# Mutating a nanobody against a GFA family protein

A leucine sits in a loop of this GFA family protein from Hyphomicrobiales, a greasy spot among the charged side chains of the site. The binder facing it is a 115-residue nanobody. Every structure and binding outcome here comes from computation, and none has been measured.

Target sequence (possibly one domain of the protein): MGERLNGRCLCGESRFQARVLKNEADACHCGMCRRWAGGAYVGVEVEDLDFAPGAPLIAYRSSEWAERISCARCGGGLAWRMVDGSMANVPLAVFDPPLDLPLAVEIFIDEKPSGYAFAGSTHKMTGAEVAAAFAGREG

Starting nanobody: QVQLVESGGGLVQAGGSLRLSCAASGFTDDIYVMAWYRQAPGKEREWVAAIYLRSGRTKYADSVKGRFTISRDNAKNTVYLQMNSLKPEDTAVYYCYVRARLFYWGQGTQVTVSA

Co-folded model of the target and the binder:
């Protein structure tokens, strides 16, 4: 059943549909996400991420495991996804109409700059905890 | 407390079949994905198959499509991996993986496929 939601980049040229996997957002504070997003990356895990035909996209292989997808016209970030298809995440703010979801988890909290904090209560994980939980490996 | 209990691993000859089970208990949050990963000696853990509980969709890694089937017991939080036409390269420790608010791994079950 699951509802498919619409999303788009800033200029509107790159559009997608996706199903939200869980009704909450997560924030990532790792250096790669902060450089890509210009701050904490606040995203939503999705399934069935499907870009409209003709969407102008750049896919950047940011690691051996994952790629980051942005609009080739305006540069807006649209997705982070595993290349094997096991996981995908989109910025909370690219849904159209906007989603209003609680922030539940912050990962790579040990890499967060001291100059900001989210006001709400969240479950916090260090990079080491994420690595152990996600891949069953340390380091 | 959350528990994942895997079973069904073992030794089998190439061409044979095995069925893995993973029973999930103790979850207070909704479970969104149940999946299988595997890790062969000297290799990184790799995704094998997943079932998305809200949509019912299944997905498979290319290396197992047509040979493996993931399914679930709708009345229970139990996922199965039916593995047919097994090959020596399928030899690995197979891990149950559950996605709810957090991530959970089972302890793994050994599958060994002899030539």
């Amino acid at each position: 059943m699951g509802e498919r939601l619409n999303g788009r980049c800033l200029c509107g040229e790159s559009r997608f549909q996706a199903r939200v996997l869980k009704n909450e957002a997560d924030a990532c504070h790792c250096g790669m996400c902060r450089r890509w997003a210009g701050g904490a990356y606040v995203g939503v895990e999705v399934e069935d991420l499907d870009f409209a035909p003709g969407a102008p996209l750049i896919a950047y292989r940011s690691s051996e495991w994952a790629e980051r997808i942005s609009c080739a016209r305006c540069g807006g970030g649209l997705a982070w996804r595993m290349v094997d298809g096991s996981m995908a995440n989109v910025p909370l703010a690219v849904f159209d109409p906007p989603l209003d979801l609680p922030l539940a988890v912050e990962i790579f909290i040990d890499e967060k700059p001291s100059g900001y904090a989210f006001a709400g209560s969240t479950h916090k994980m260090t990079g080491a905890e994420v690595a152990a939980a996600f891949a069953g490996r340390e380091g | 407390q959350v528990q994942l209990v895997e079973s069904g691993g073992g030794l089998v000859q190439a061409g044979g079949s095995l069925r893995l089970s993973c029973a999930a208990s103790g979850f207070t949050d909704d479970i969104y994905v149940m999946a299988w990963y595997r890790q062969a000696p000297g290799k990184e853990r790799e995704w094998v198959a997943a079932i998305y509980l809200r949509s019912g969709r299944t997905k498979y890694a290319d290396s197992v499509k047509g040979r493996f089937t993931i399914s679930r017991d709708n009345a229970k939080n139990t996922v199965y991996l039916q593995m047919n036409s097994l090959k020596p390269e399928d030899t690995a420790v197979y891990y149950c993986y559950v996605r709810a608010r957090l991530f959970y791994w089972g302890q793994g079950t050994q599958v060994t496929v002899s030539a």

Numbering is sequential along each chain and follows no antibody scheme. All mutations are in the binder, and each step is compared with the current lead, initially the starting nanobody.

## Step 1: R57D

Problem: Binder R57, in CDR2, packs against and salt-bridges target D48, while lying near the like-charged target R19. Does R57D increase predicted binding, decrease it, or leave it unchanged?

Solution: It decreases it, and the variant has no reliable pose. Aspartate might suit R19, but it probably turns attraction to D48 into repulsion.

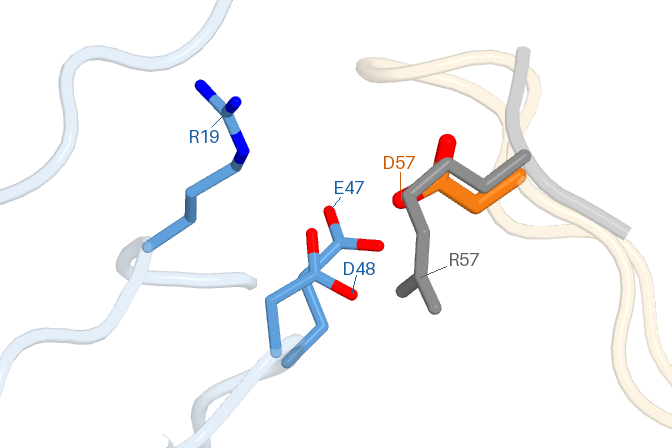
R57D near target R19, E47 and D48, with the old side chain gray, the new one orange and target residues blue. Throughout, dashed lines are the polar contacts of just the one model drawn; the text follows the consensus of the predictions, so the two can differ.

## Step 2: L102D

Problem: Binder L102, in CDR3, rests against target H123. Is L102D harmful or helpful to predicted binding?

Solution: Harmful, apparently. The model cannot place this variant with confidence. A likely cost is stripping water from a charged group where a nonpolar one used to sit.

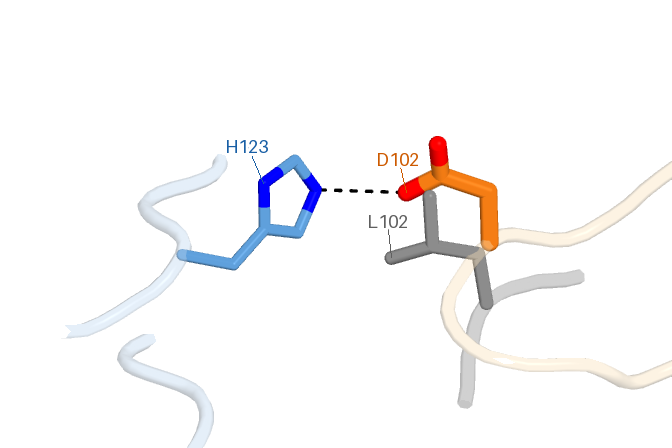
L102D beside target H123.

## Step 3: R99V

Problem: Binder R99, in CDR3, forms a salt bridge with target E45. In modelled binding, is R99V an improvement or a regression over the current lead?

Solution: A regression, with no dependable pose. Valine is short and uncharged, so it presumably leaves E45 without its partner.

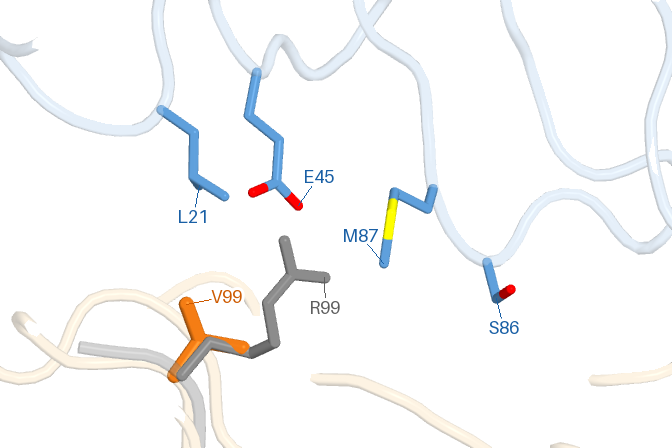
R99V, laid onto the earlier design's pose, with target L21, E45, S86 and M87.

## Step 4: R101E

Problem: Binder R101, in CDR3, salt-bridges target E24 and packs against target V105. Any predicted binding penalty from R101E?

Solution: Yes, a penalty, and the docking becomes uncertain. Reversing the charge probably sets two carboxylates against each other.

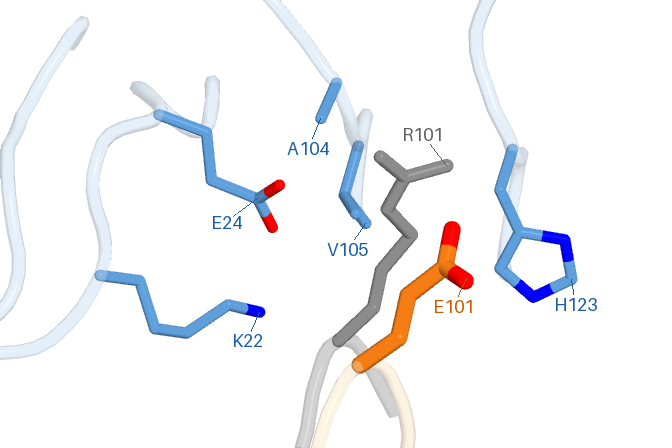
R101E with target K22, E24, V105 and H123.

## Step 5: F103I

Problem: Binder F103, in CDR3, lies against A133 in a target helix. Classify the predicted effect of F103I on binding as increased, decreased or unchanged.

Solution: Decreased, and no convincing pose emerges. Both residues are hydrophobic, so shape may be what matters: branched isoleucine lacks the reach and flat face of the ring.

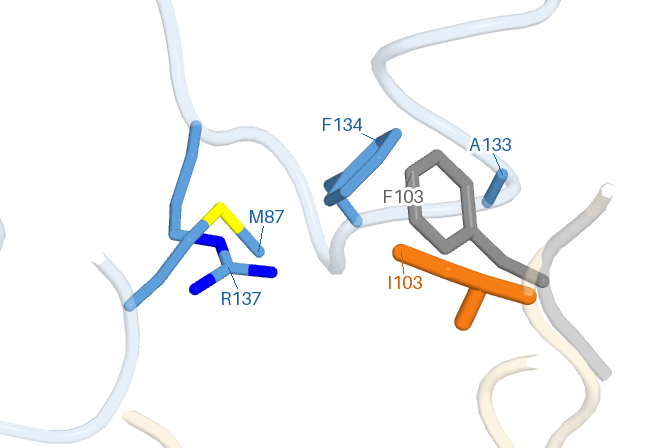
F103I with target M87, A133, F134 and R137.

## Step 6: S55L

Problem: Binder S55, in CDR2, hydrogen-bonds to target E47. Is S55L expected to harm or help binding?

Solution: Harm, it seems, and the variant's placement is unresolved. Leucine has no hydroxyl to offer the carboxylate, and its bulk may add to the cost.

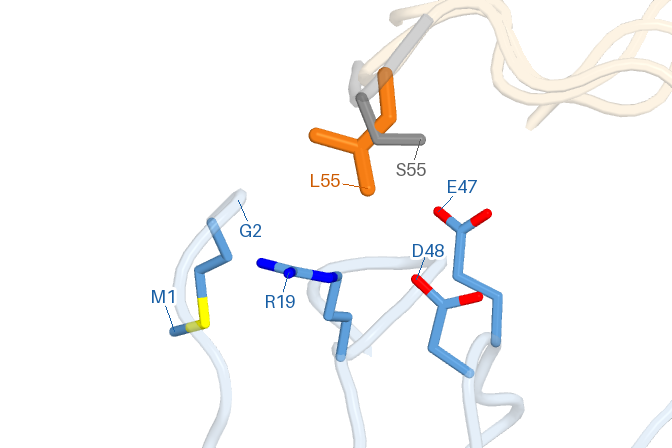
S55L with target M1, G2, R19, E47 and D48.

## Step 7: S55N

Problem: S55N exchanges the same hydroxyl, the partner of target E47, for an amide. Does predicted binding improve or regress?

Solution: It regresses, again without a trustworthy pose. Asparagine can donate hydrogen bonds, so polarity alone seems insufficient. Together with S55L, this suggests a need for serine's small size or exact geometry.

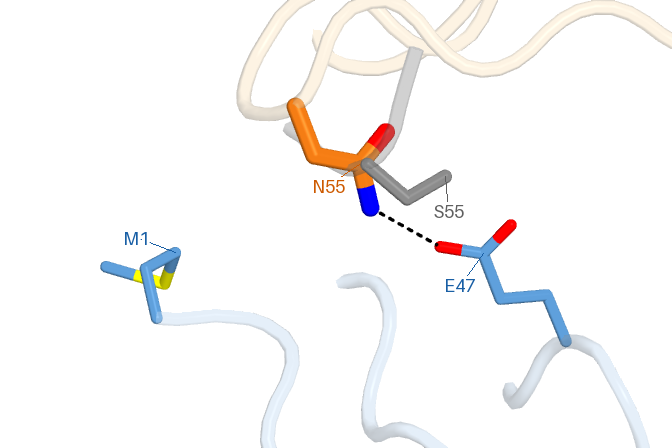
S55N with target M1 and E47.

## Step 8: Y52F

Problem: Binder Y52, in CDR2, packs against target L21, the loop leucine, and target E47. Does Y52F carry a computed binding penalty?

Solution: It does, and the pose is in doubt. Only the hydroxyl is removed, and the known contacts do not explain its value. It may suit the polar surroundings of E47.

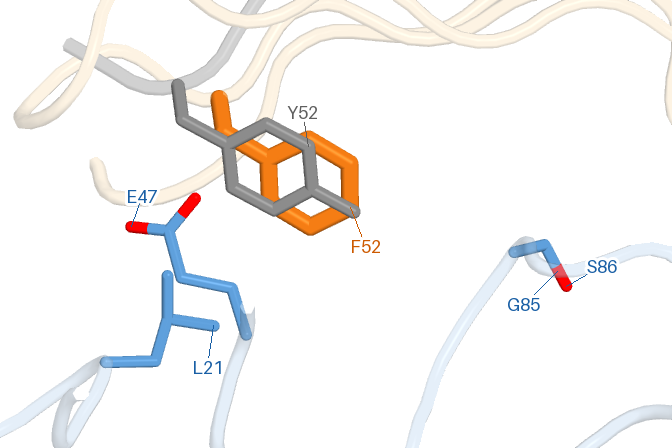
Y52F with target L21, E47, G85 and S86.

## Step 9: Y32F

Problem: Binder Y32, in CDR1, leans on target L21 and K22. With Y32F, is predicted binding increased, decreased or unchanged?

Solution: Decreased, with no settled binding mode. The ring survives, which points to a role for the hydroxyl, although the current lead shows no hydrogen bond from it to the target.

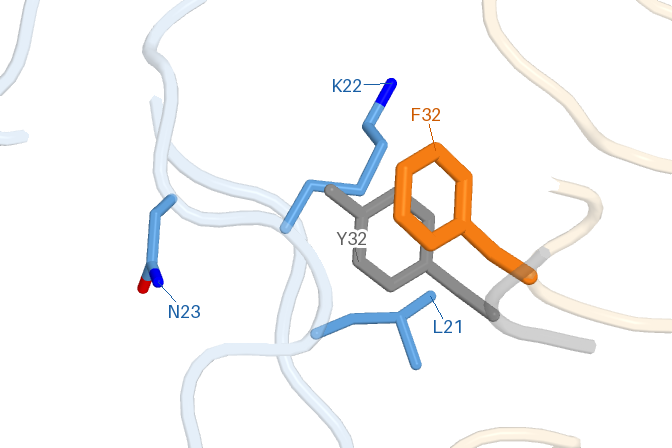
Y32F with target L21, K22 and N23.

## Step 10: D30E

Problem: Binder D30, in CDR1, makes no lasting contact with the target. Is D30E harmful or helpful in the model?

Solution: Helpful, apparently, and the variant becomes the current lead. E30 has no lasting contact either. Elsewhere, binder framework residue W105 gains a hydrogen bond to the backbone of target A132 and stops touching target G136. The effect seems indirect, and the contacts do not reveal its cause.

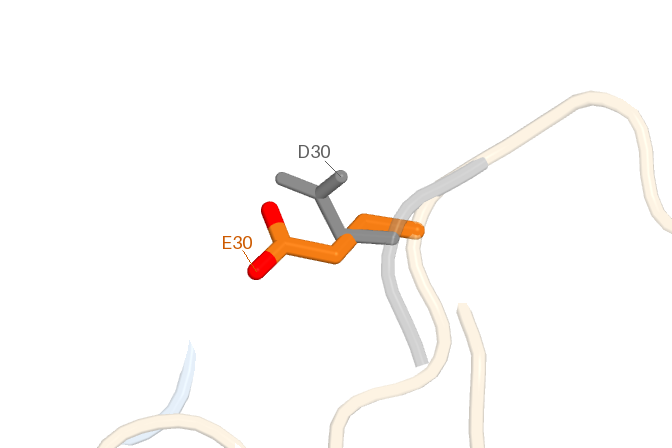
D30E, with no target residue close enough to draw.

## Step 11: Y52W

Problem: Binder Y52 is the CDR2 ring lying against target L21 and E47. For predicted binding, is Y52W an improvement or a regression over the D30E lead?

Solution: A large regression, and the model finds no secure placement. The indole may be too bulky here. Since phenylalanine also loses, the position seems to need tyrosine's combination of size and hydroxyl.

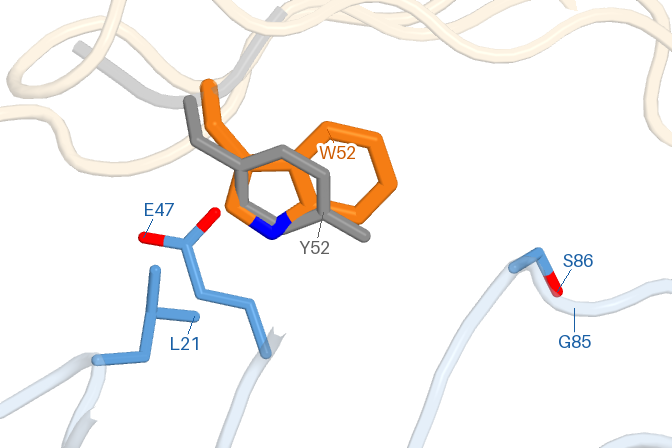
Y52W with target L21, E47, G85 and S86.

## Step 12: L102M

Problem: L102M replaces the binder leucine touching target H123 with a longer, unbranched side chain. Any penalty in predicted binding?

Solution: Yes, a large one, with no credible pose. Being nonpolar is apparently not enough at this position. Methionine's length and flexibility may fit it poorly.

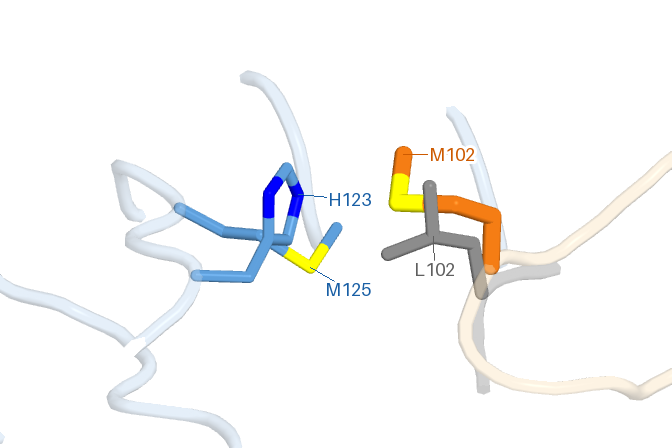
L102M with target H123 and M125.

## Step 13: Y97H

Problem: Binder Y97, at the base of CDR3, only grazes target A133 and F134. Classify the effect of Y97H on modelled binding as increased, decreased or unchanged.

Solution: Greatly increased, so D30E/Y97H is now the current lead. H97 just brushes A133, while binder R99 gains packing against target M87. The smaller ring may let CDR3 settle better, though such modest contact changes hardly explain the size of the gain.

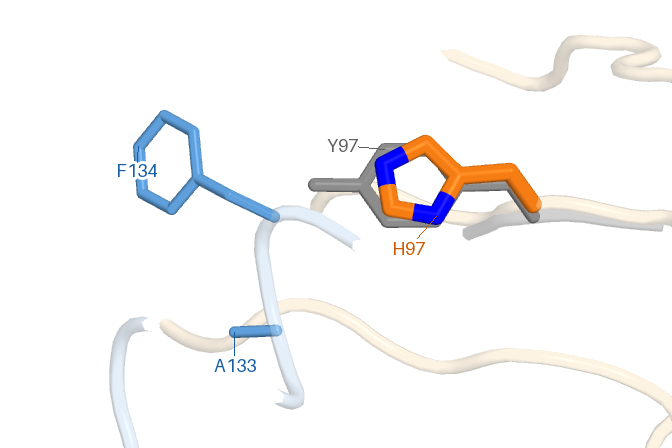
Y97H with target A133 and F134.

## Step 14: L102P

Problem: L102P puts a proline in CDR3, where the binder's leucine packs against target H123. Is it predicted to be harmful or helpful?

Solution: Helpful, and the mutation is carried forward. P102 packs against target M125 instead. Binder Y32 gains packing and a hydrogen bond with target E45, and binder R54 now touches target K22. In exchange, binder V33 leaves target L21, and the backbones of binder A100 and R101 lose their hydrogen bonds to K22.

Proline may hold the loop in a favorable shape, which neither aspartate nor methionine would do, although those were tested on earlier leads.

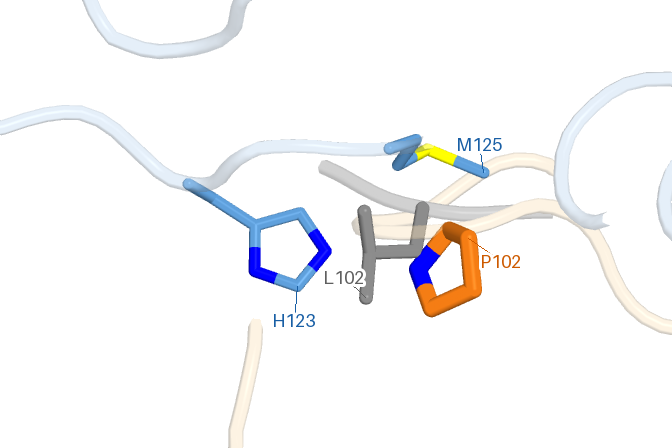
L102P with target H123 and M125.

## Step 15: S55L

Problem: Binder S55 still hydrogen-bonds to target E47. On the D30E/Y97H/L102P lead, is S55L an improvement or a regression in predicted binding?

Solution: A large regression. L55 touches target G2, but the bond to E47 is gone. Binder R54 also loses its packing on target K22, and binder R57 its packing on target D48. As the earlier mutations at 55 suggest, a larger side chain seems to disturb the fit of CDR2.

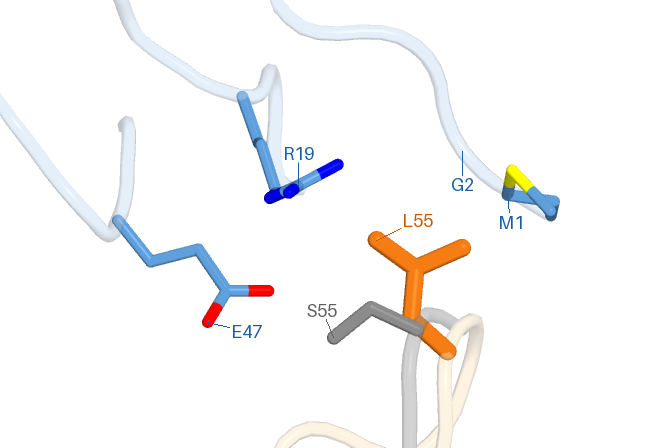
S55L with target M1, G2, R19 and E47.

## The resulting design

The best design overall is D30E/Y97H/L102P. Its predicted binding is far better than that of the starting nanobody, and its interface is modelled with confidence.

Final sequence: QVQLVESGGGLVQAGGSLRLSCAASGFTDEIYVMAWYRQAPGKEREWVAAIYLRSGRTKYADSVKGRFTISRDNAKNTVYLQMNSLKPEDTAVYYCHVRARPFYWGQGTQVTVSA

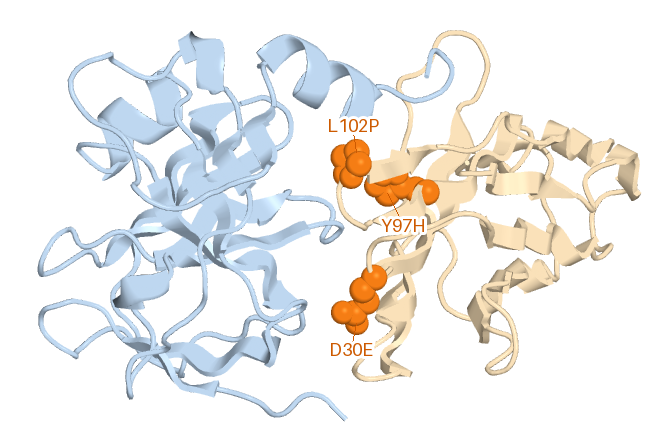
The final complex, with the target pale blue, the binder pale orange and side chains that differ from the start as orange spheres.

## What this target wants

The predictions favor positive side chains facing the target's acidic residues. In the final model, binder R57 pairs with target E47 and D48, binder R99 with target E45, and binder R101 with target E24.

They also favor tyrosines at binder 32 and 52, both against target L21, with Y32 hydrogen-bonding to E45. Binder 55 does best as serine, bonded to E47, and binder 103 as phenylalanine, packed against target M87, A133 and F134. Framework W47 and W105, with R54 and K59 in CDR2, add contacts whose importance is untested.

Compact proline is preferred at binder 102, against target M125. Histidine at 97 and glutamate at 30 are favored despite little or no direct contact, so positions around the interface deserve attention too.

The predictions argue against removing or reversing the charges of those three arginines, enlarging S55, and placing aspartate or methionine at 102. Even the conservative-looking Y32F, Y52F, Y52W and F103I are expected to weaken binding.